Mutating an antibody Fv against a bacterial RelE/ParE toxin

The target was a type II toxin-antitoxin system RelE/ParE family toxin: MDFEIEKKELIELYTTGKSKRLPPGIAYKFVDRIERIKASKTIDDLRNPPSMNFEKMQGHDNTFSIRLNQQYRLIFIVEFADKEMKTGKVYVKEIWDHGKKY

The starting Fv, numbered sequentially along each chain, was: VH: QVQLVESGGGLVKPGGSLRLSCAASGFTITDYLLNWVRQAPGKGLEWVGRILGKELDYTTDHAAPVKGRFAISRDDSENTLYLQMNSLKTEDTAVYYCTTDIYRARFTYDNDPNVWGQGTMVTVSS VL: DIQMTQSPSSLSASVGDRVTITCRAGQSIGITLNWYQQKPGKAPKLLIYAASYLYSGVPSRFSGSGSGTDFTLTISSLQREDFATYYCQQWLGTSSFGGGTKVEIK

Structure prediction before any mutation:
Amino acid sequence: MDFEIEKKELIELYTTGKSKRLPPGIAYKFVDRIERIKASKTIDDLRNPPSMNFEKMQGHDNTFSIRLNQQYRLIFIVEFADKEMKTGKVYVKEIWDHGKKY
Amino acid sequence: QVQLVESGGGLVKPGGSLRLSCAASGFTITDYLLNWVRQAPGKGLEWVGRILGKELDYTTDHAAPVKGRFAISRDDSENTLYLQMNSLKTEDTAVYYCTTDIYRARFTYDNDPNVWGQGTMVTVSS
Amino acid sequence: DIQMTQSPSSLSASVGDRVTITCRAGQSIGITLNWYQQKPGKAPKLLIYAASYLYSGVPSRFSGSGSGTDFTLTISSLQREDFATYYCQQWLGTSSFGGGTKVEIK
């Protein structure tokens, strides 16, 4: 699925591996999840592996999360292209730690 | 069809300077991370440096052997990447390639092209 | 700059052989590793990105595996057109290439 990263800090993390606020090594997890999104044919492909804990977020339209590690989650929105809500473009929004947004 | 074409290579004496250009056609460089990679005759590939897009203020990074001597720039309106090489050494003798990264600075699509030029030869010799 | 150690430096194989090339990073790089093929006098071509993802148009006999520090490029059944030099590249932050593996057909 096509994707776009919206926050400058996440673009920097994806391209350079640098972050002022996130621990060393989170960049490699972030890249891993982005590459999984890129390689996915449908949103259901993100349910594997189960350890990513793919979830639809309550109270937000078409907003989803997956684990980066035990502490951090990647938050993204899907602009679906089909009525079955299976395919579309992913907008990478934020990284969260228990409500703290990055 | 997408293409990158390097130019500006040639013979230069040690301590001299040279400016390479890399012109893109069939696509716009605006959203791409752009790299310079070199290859000495009969040797392996060596990364020279990278320039990011406008969203990251065109930040550059360079390999240690060229840091402080080489400068990467881009002109998105001219669809062109540049490499300014100063204080040239004999060990800088190589074919210089420009290339897109498969990873864009801001977004990516299925089938994002990894484009390489055919290279331009730089010879640093007394 | 992260050191990438590639082995072997060269190998000879017959058409139909399974070929394995390894790349070792001096520190953990996650999956931020690409594999390239280069034929004499030509620019490199991307084969595998992010350690294991096949680039568009690349034959399925090519595969990549690994994460962290140890990575493998495999050619399941070597073809005549696979005679080339292969490079790994770490690409997050500063980038670096492995020393290359020249694959020669017997």

All structures and binding outcomes here are predictions from a modeled interface score, not measurements.

The first trial combined heavy Arg106 to Gln with light Ile29 to Trp. Arg106 had formed a salt bridge with target Glu4, a backbone hydrogen bond with Ile5 and a contact with Ile11, while Ile29 had only grazed target Tyr28. The pair was far inferior by the score and was dropped. No reliable pose emerged, so the lost charge and the added bulk both remained suspects.

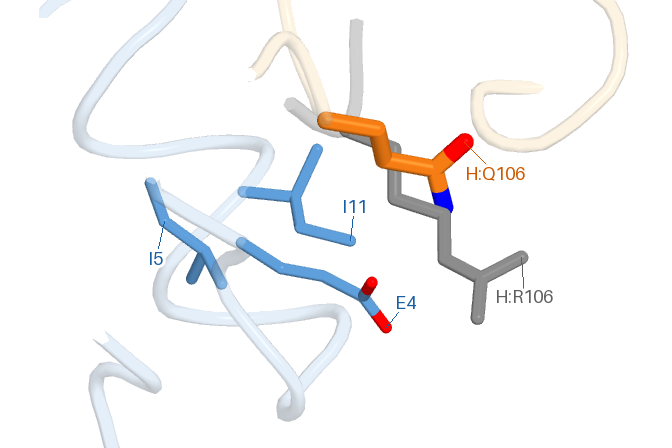
Heavy Arg106 to Gln beside target Glu4, Ile5 and Ile11, with the old side chain gray, the new one orange and target residues blue. Only one of the repeated predictions is pictured each time, with dashes for its possible hydrogen bonds; some don't hold up in repeat predictions, and the text doesn't count them.

Next came heavy Leu56 to Tyr with light Ala50 to Lys. Leu56 had rested against target Lys8, Ile11 and Glu12, and Ala50 against target Glu35. The predicted effect was strongly negative, and the parent sequence stood. The complex could not be modeled with confidence. Lysine might seem a natural partner for Glu35, but either larger side chain may have lacked room.

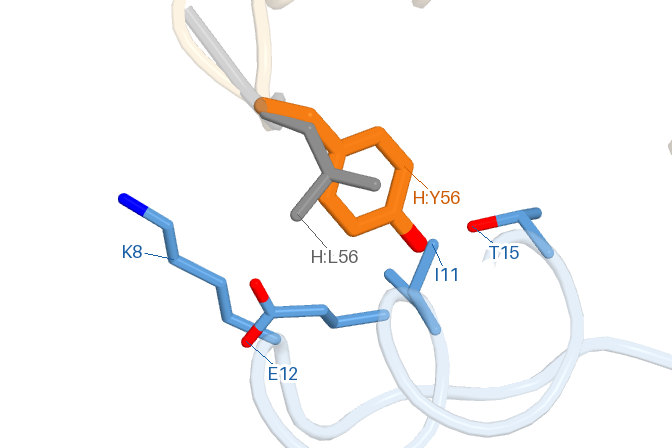
Heavy Leu56 to Tyr, overlaid on the earlier pose, with target Lys8, Ile11, Glu12 and Thr15.

The third trial changed heavy Tyr109 to Pro, at a CDR-H3 position that had leaned on target Asp2. This was predicted to be advantageous and entered the parent sequence. Proline kept that contact, but its neighbors shifted. Heavy Ala105 took over the backbone hydrogen bond to target Ile5 from Arg106 and met Ile11, while heavy Phe107 gained a backbone bond to target Phe3. Proline restricts the backbone and probably favored a loop shape that paired better with this target strand.

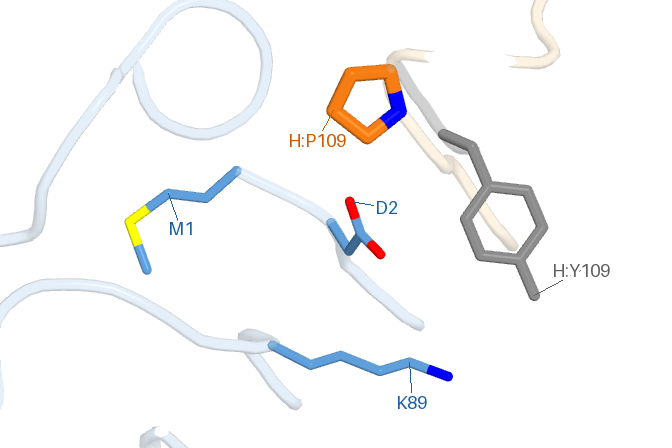
Heavy Tyr109 to Pro with target Met1, Asp2 and Lys89.

Light Leu92 to Tyr replaced a residue lying against target Gly17 and Tyr28. The score was essentially unchanged, so leucine stayed. Tyrosine hydrogen-bonded to the backbone of target Leu13 and Ala27 and also reached Thr16 and Val31. The cost of burying a polar hydroxyl may have offset these additions.

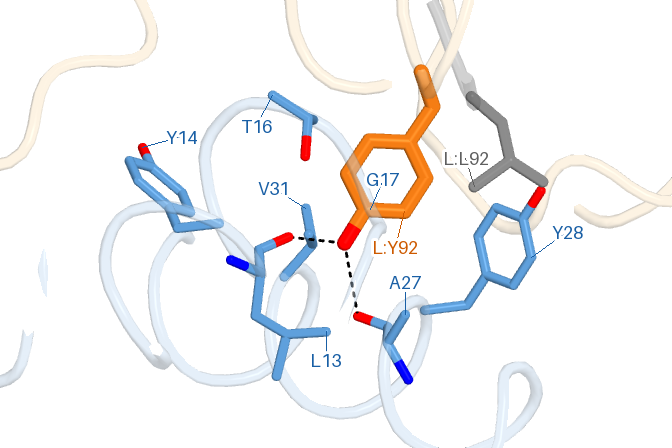
Light Leu92 to Tyr among target Leu13, Tyr14, Thr16, Gly17, Ala27, Tyr28 and Val31.

The fifth trial made heavy Leu56 to Ser, at the position touching target Lys8, Ile11 and Glu12. It was predicted to be damaging and was discarded. Serine scarcely reached those residues. Leucine had probably supplied useful nonpolar packing against Ile11 and the carbon stems of its charged neighbors.

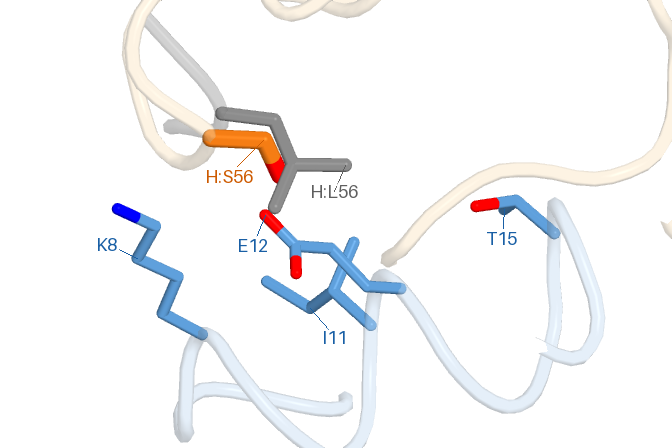
Heavy Leu56 to Ser with target Lys8, Ile11, Glu12 and Thr15.

Light Gly30 to Gln was then paired with light Leu92 to Asp. Gly30 had brushed target Tyr28, and Leu92 had contacted Gly17 and Tyr28. By the score, this variant was far inferior, and it was set aside. It gave no trustworthy pose. Burying a charge beside Tyr28 could have been costly, as could giving up glycine's flexibility.

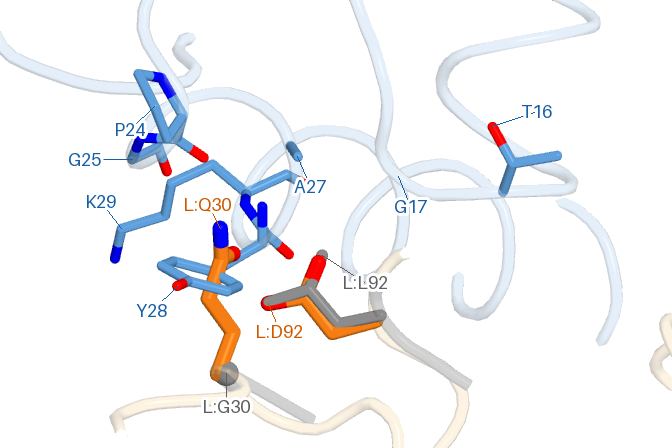
Light Leu92 to Asp and Gly30 to Gln, overlaid on the earlier pose, with target Thr16, Gly17, Ala27, Tyr28 and nearby residues.

The seventh trial joined heavy Leu56 to Arg with light Ile29 to Tyr. The leucine had covered target Lys8, Ile11 and Glu12, whereas the isoleucine had hardly met Tyr28. The predicted effect was sharply negative, and neither was kept. The pose was uncertain. Arginine might have been repelled by Lys8, or an aromatic ring might have distorted the light-chain loop.

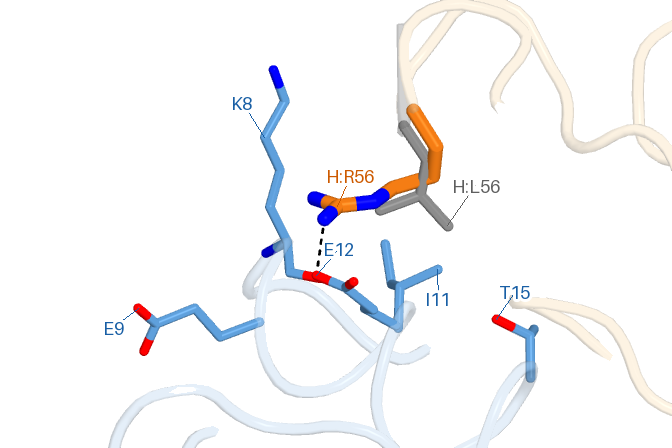
Heavy Leu56 to Arg with target Lys8, Glu9, Ile11, Glu12 and Thr15.

Heavy Arg106 to Leu replaced the residue that packed and formed a salt bridge with target Glu4. The mutation was inferior by the score, so arginine remained. Leucine made no lasting target contact, and other interactions disappeared, including the backbone bond from heavy Ala105 to target Ile5. Arginine's reach and charge probably helped hold the loop along the strand.

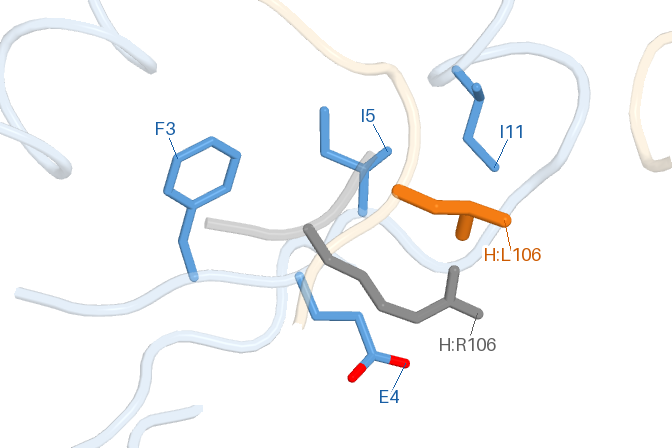
Heavy Arg106 to Leu with target Phe3, Glu4, Ile5 and Ile11.

The ninth trial combined heavy Phe107 to Trp with light Leu92 to Ser. Phe107 had sat against target Met1, Phe3 and Lys38, with a backbone bond to Phe3, and Leu92 against Gly17 and Tyr28. The pair was predicted to be tolerated but brought no gain and was not adopted. Tryptophan kept the old contacts and added Asp2, while serine only skimmed Thr16 and Gly17. Either both mutations mattered little or their effects canceled.

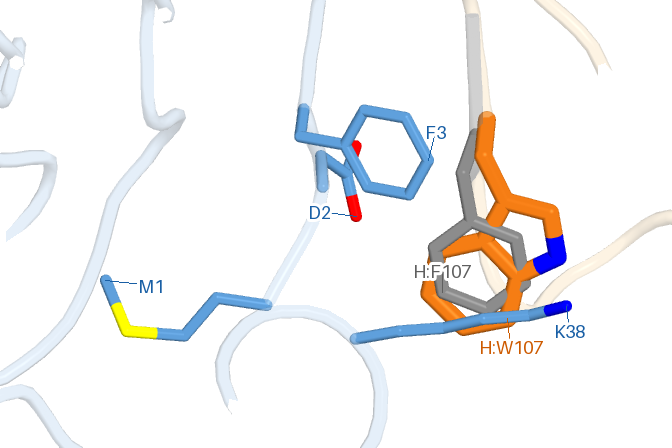
Heavy Phe107 to Trp with target Met1, Asp2, Phe3 and Lys38.

Light Ser28 to Leu and light Gly30 to Gln altered residues that had only faintly touched target Tyr28. Their predicted effect was negative, leaving the parent sequence in place. The backbone of Leu28 hydrogen-bonded to that tyrosine, and Gln30 lay against it. These added contacts did not explain the decline, though loop strain was possible.

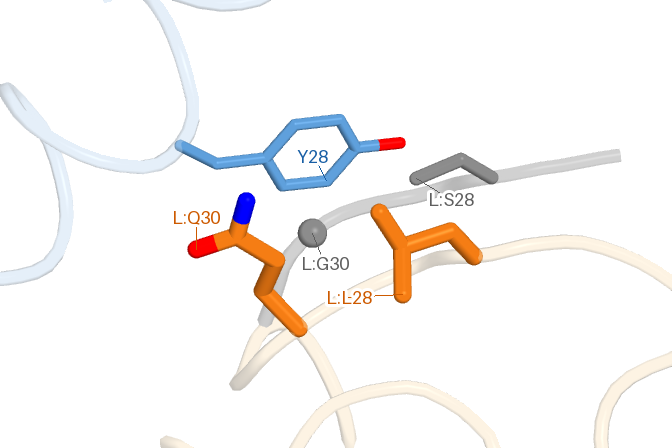
Light Gly30 to Gln and Ser28 to Leu with target Tyr28.

Heavy Arg104 to Ser shortened a side chain that had grazed target Phe3, Tyr14 and Thr15. The predicted effect was neutral, and the mutation was not retained. Serine remained marginal to the interface. Elsewhere, the backbone of heavy Ile102 gained a hydrogen bond to target Lys38, and heavy Asp61 lost a salt bridge to target Lys18. Arg104 apparently contributed little.

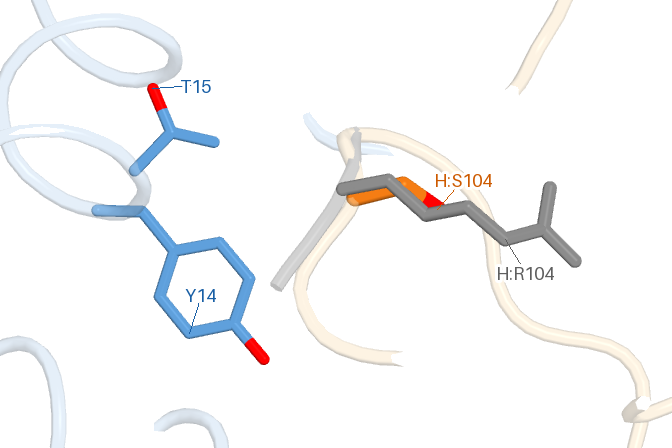
Heavy Arg104 to Ser with target Tyr14 and Thr15.

The twelfth trial made heavy Phe107 to Trp alone, at the site bordered by target Met1, Phe3 and Lys38. The score hardly moved, and phenylalanine stayed. Tryptophan preserved those contacts and the backbone bond to Phe3, so the site seemed to accept a larger ring without rewarding it. This also suggested that light Leu92 to Ser had cost little earlier.

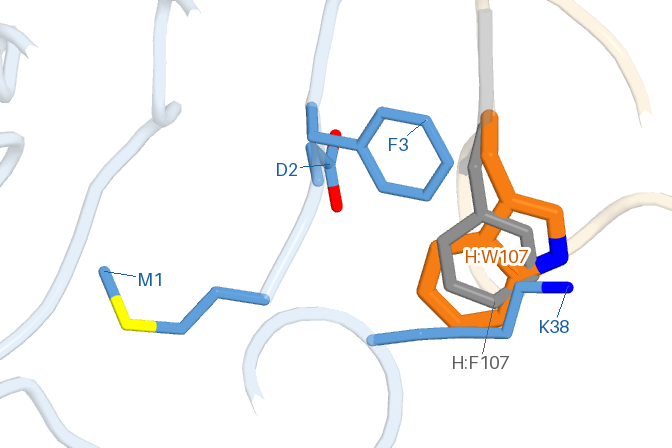
Heavy Phe107 to Trp with target Met1, Asp2, Phe3 and Lys38.

Heavy Leu56 to Arg was next coupled with heavy Tyr103 to Leu. Leu56 had contacted target Lys8, Ile11 and Glu12, and Tyr103 had packed against target Tyr14. The combination was predicted to be severely damaging and was rejected. No dependable pose resulted. Arginine at 56 had now featured in two heavy losses, but never alone, and removing the aromatic contact could also have hurt.

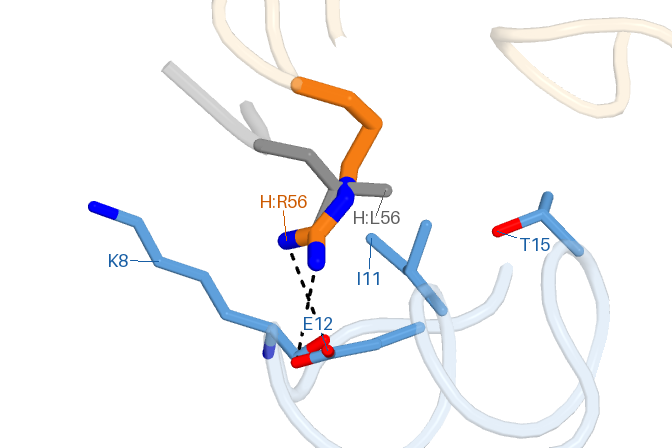
Heavy Leu56 to Arg with target Lys8, Ile11, Glu12 and Thr15.

Light Tyr53 to Ile replaced a ring spanning target Glu35 and Ala39. The variant was inferior by the score and went no further. Isoleucine retained Glu35 but lost Ala39, suggesting that the shorter, branched side chain covered this helix less well.

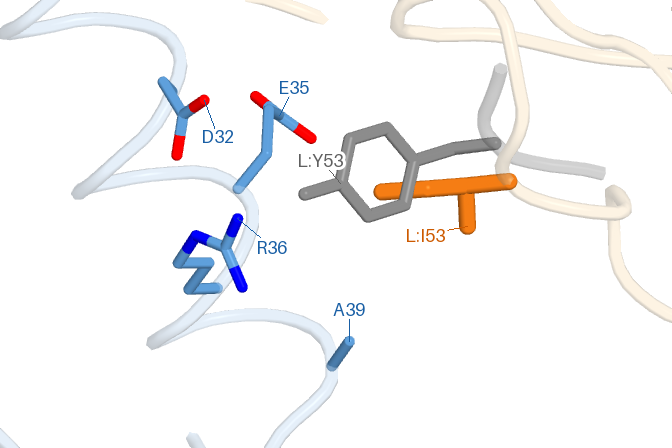
Light Tyr53 to Ile with target Asp32, Glu35, Arg36 and Ala39.

The fifteenth trial paired heavy Phe107 to Tyr with heavy Pro113 to Phe. Phe107 had engaged target Met1, Phe3 and Lys38, while Pro113 had no persistent target contact. The predicted effect was positive, and both joined the parent sequence. Tyrosine kept those contacts, including the backbone bond to Phe3, and added Asp2. Phe113 remained off the interface. The hydroxyl may have suited the charged surroundings, or Phe113 may have supported the loop, but neither was tested alone.

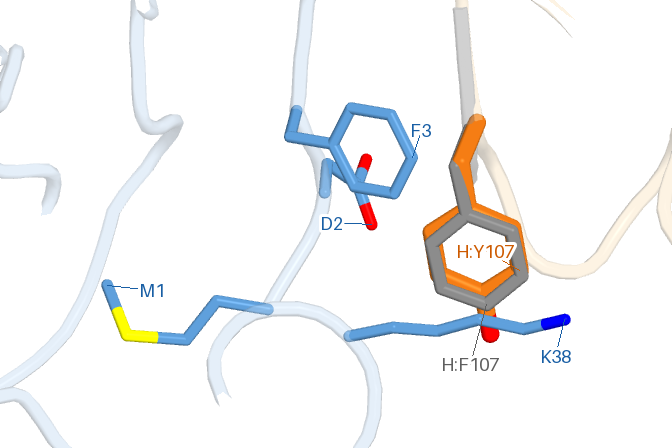
Heavy Phe107 to Tyr with target Met1, Asp2, Phe3 and Lys38.

Heavy Ala105 to Ile was combined with light Tyr55 to His. Ala105 had touched target Ile11 and made a backbone bond to Ile5, whereas Tyr55 had made no regular target contact. This pair was superior by the score and was carried forward. Isoleucine preserved both interactions, and His55 stayed clear of the target. Light Leu92 gained target Thr15, while heavy Leu52 and light Gly93 lost their contacts with target Thr16. Isoleucine plausibly packed more fully against Ile11 and favored a strand-like backbone, though its share of the gain was not isolated.

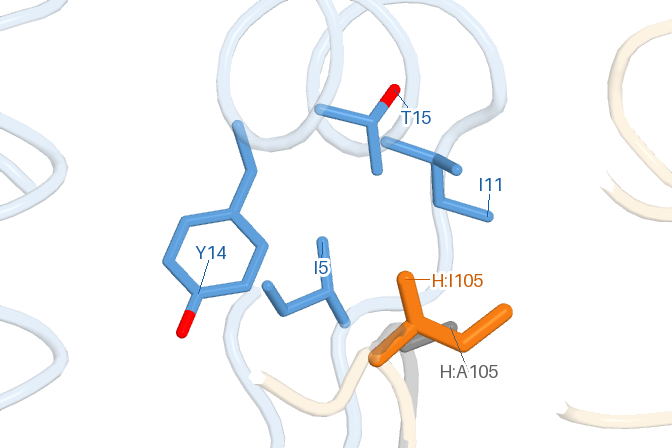
Heavy Ala105 to Ile with target Ile5, Ile11, Tyr14 and Thr15.

The best design carried heavy Ile105, Tyr107, Pro109 and Phe113 with light His55. It was far superior to the start by the score and had a confidently modeled interface: VH: QVQLVESGGGLVKPGGSLRLSCAASGFTITDYLLNWVRQAPGKGLEWVGRILGKELDYTTDHAAPVKGRFAISRDDSENTLYLQMNSLKTEDTAVYYCTTDIYRIRYTPDNDFNVWGQGTMVTVSS VL: DIQMTQSPSSLSASVGDRVTITCRAGQSIGITLNWYQQKPGKAPKLLIYAASYLHSGVPSRFSGSGSGTDFTLTISSLQREDFATYYCQQWLGTSSFGGGTKVEIK

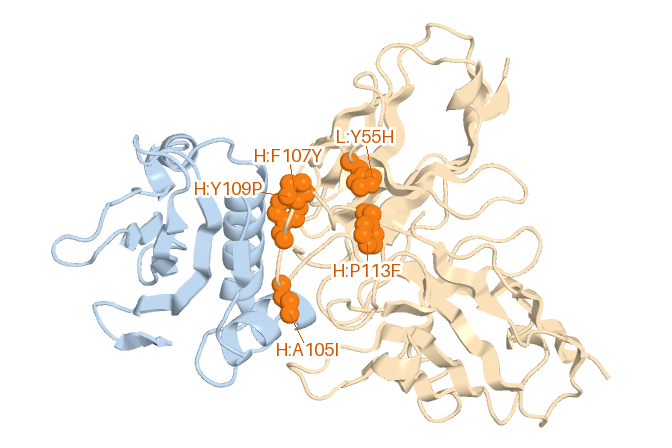
The final complex, with the target pale blue, the binder pale orange and side chains that differ from the start as orange spheres.

The predictions favor a binder whose CDR-H3 pairs with the target's strand at Phe3 and Ile5. On the heavy chain, that means a nonpolar residue at 105 against target Ile11, arginine at 106 beside Glu4, an aromatic ring at 107 near Met1 and Lys38, and proline at 109. Along the target's helices, they favor heavy Leu56 on Ile11 and light Tyr53 across Glu35 and Ala39. The final model also retains heavy Tyr103 on target Tyr14 and salt bridges from heavy Asp57 and Asp112 to target Lys8 and Lys38, respectively. Heavy 104 and light 92 appear more forgiving.

The predictions argue against shrinking heavy Leu56, stripping the charge from heavy Arg106 or removing the ring of light Tyr53. With less certainty, because these came only in pairs, they also disfavor bulky residues at heavy 56 or light 28 to 30, lysine at light 50 and aspartate at light 92.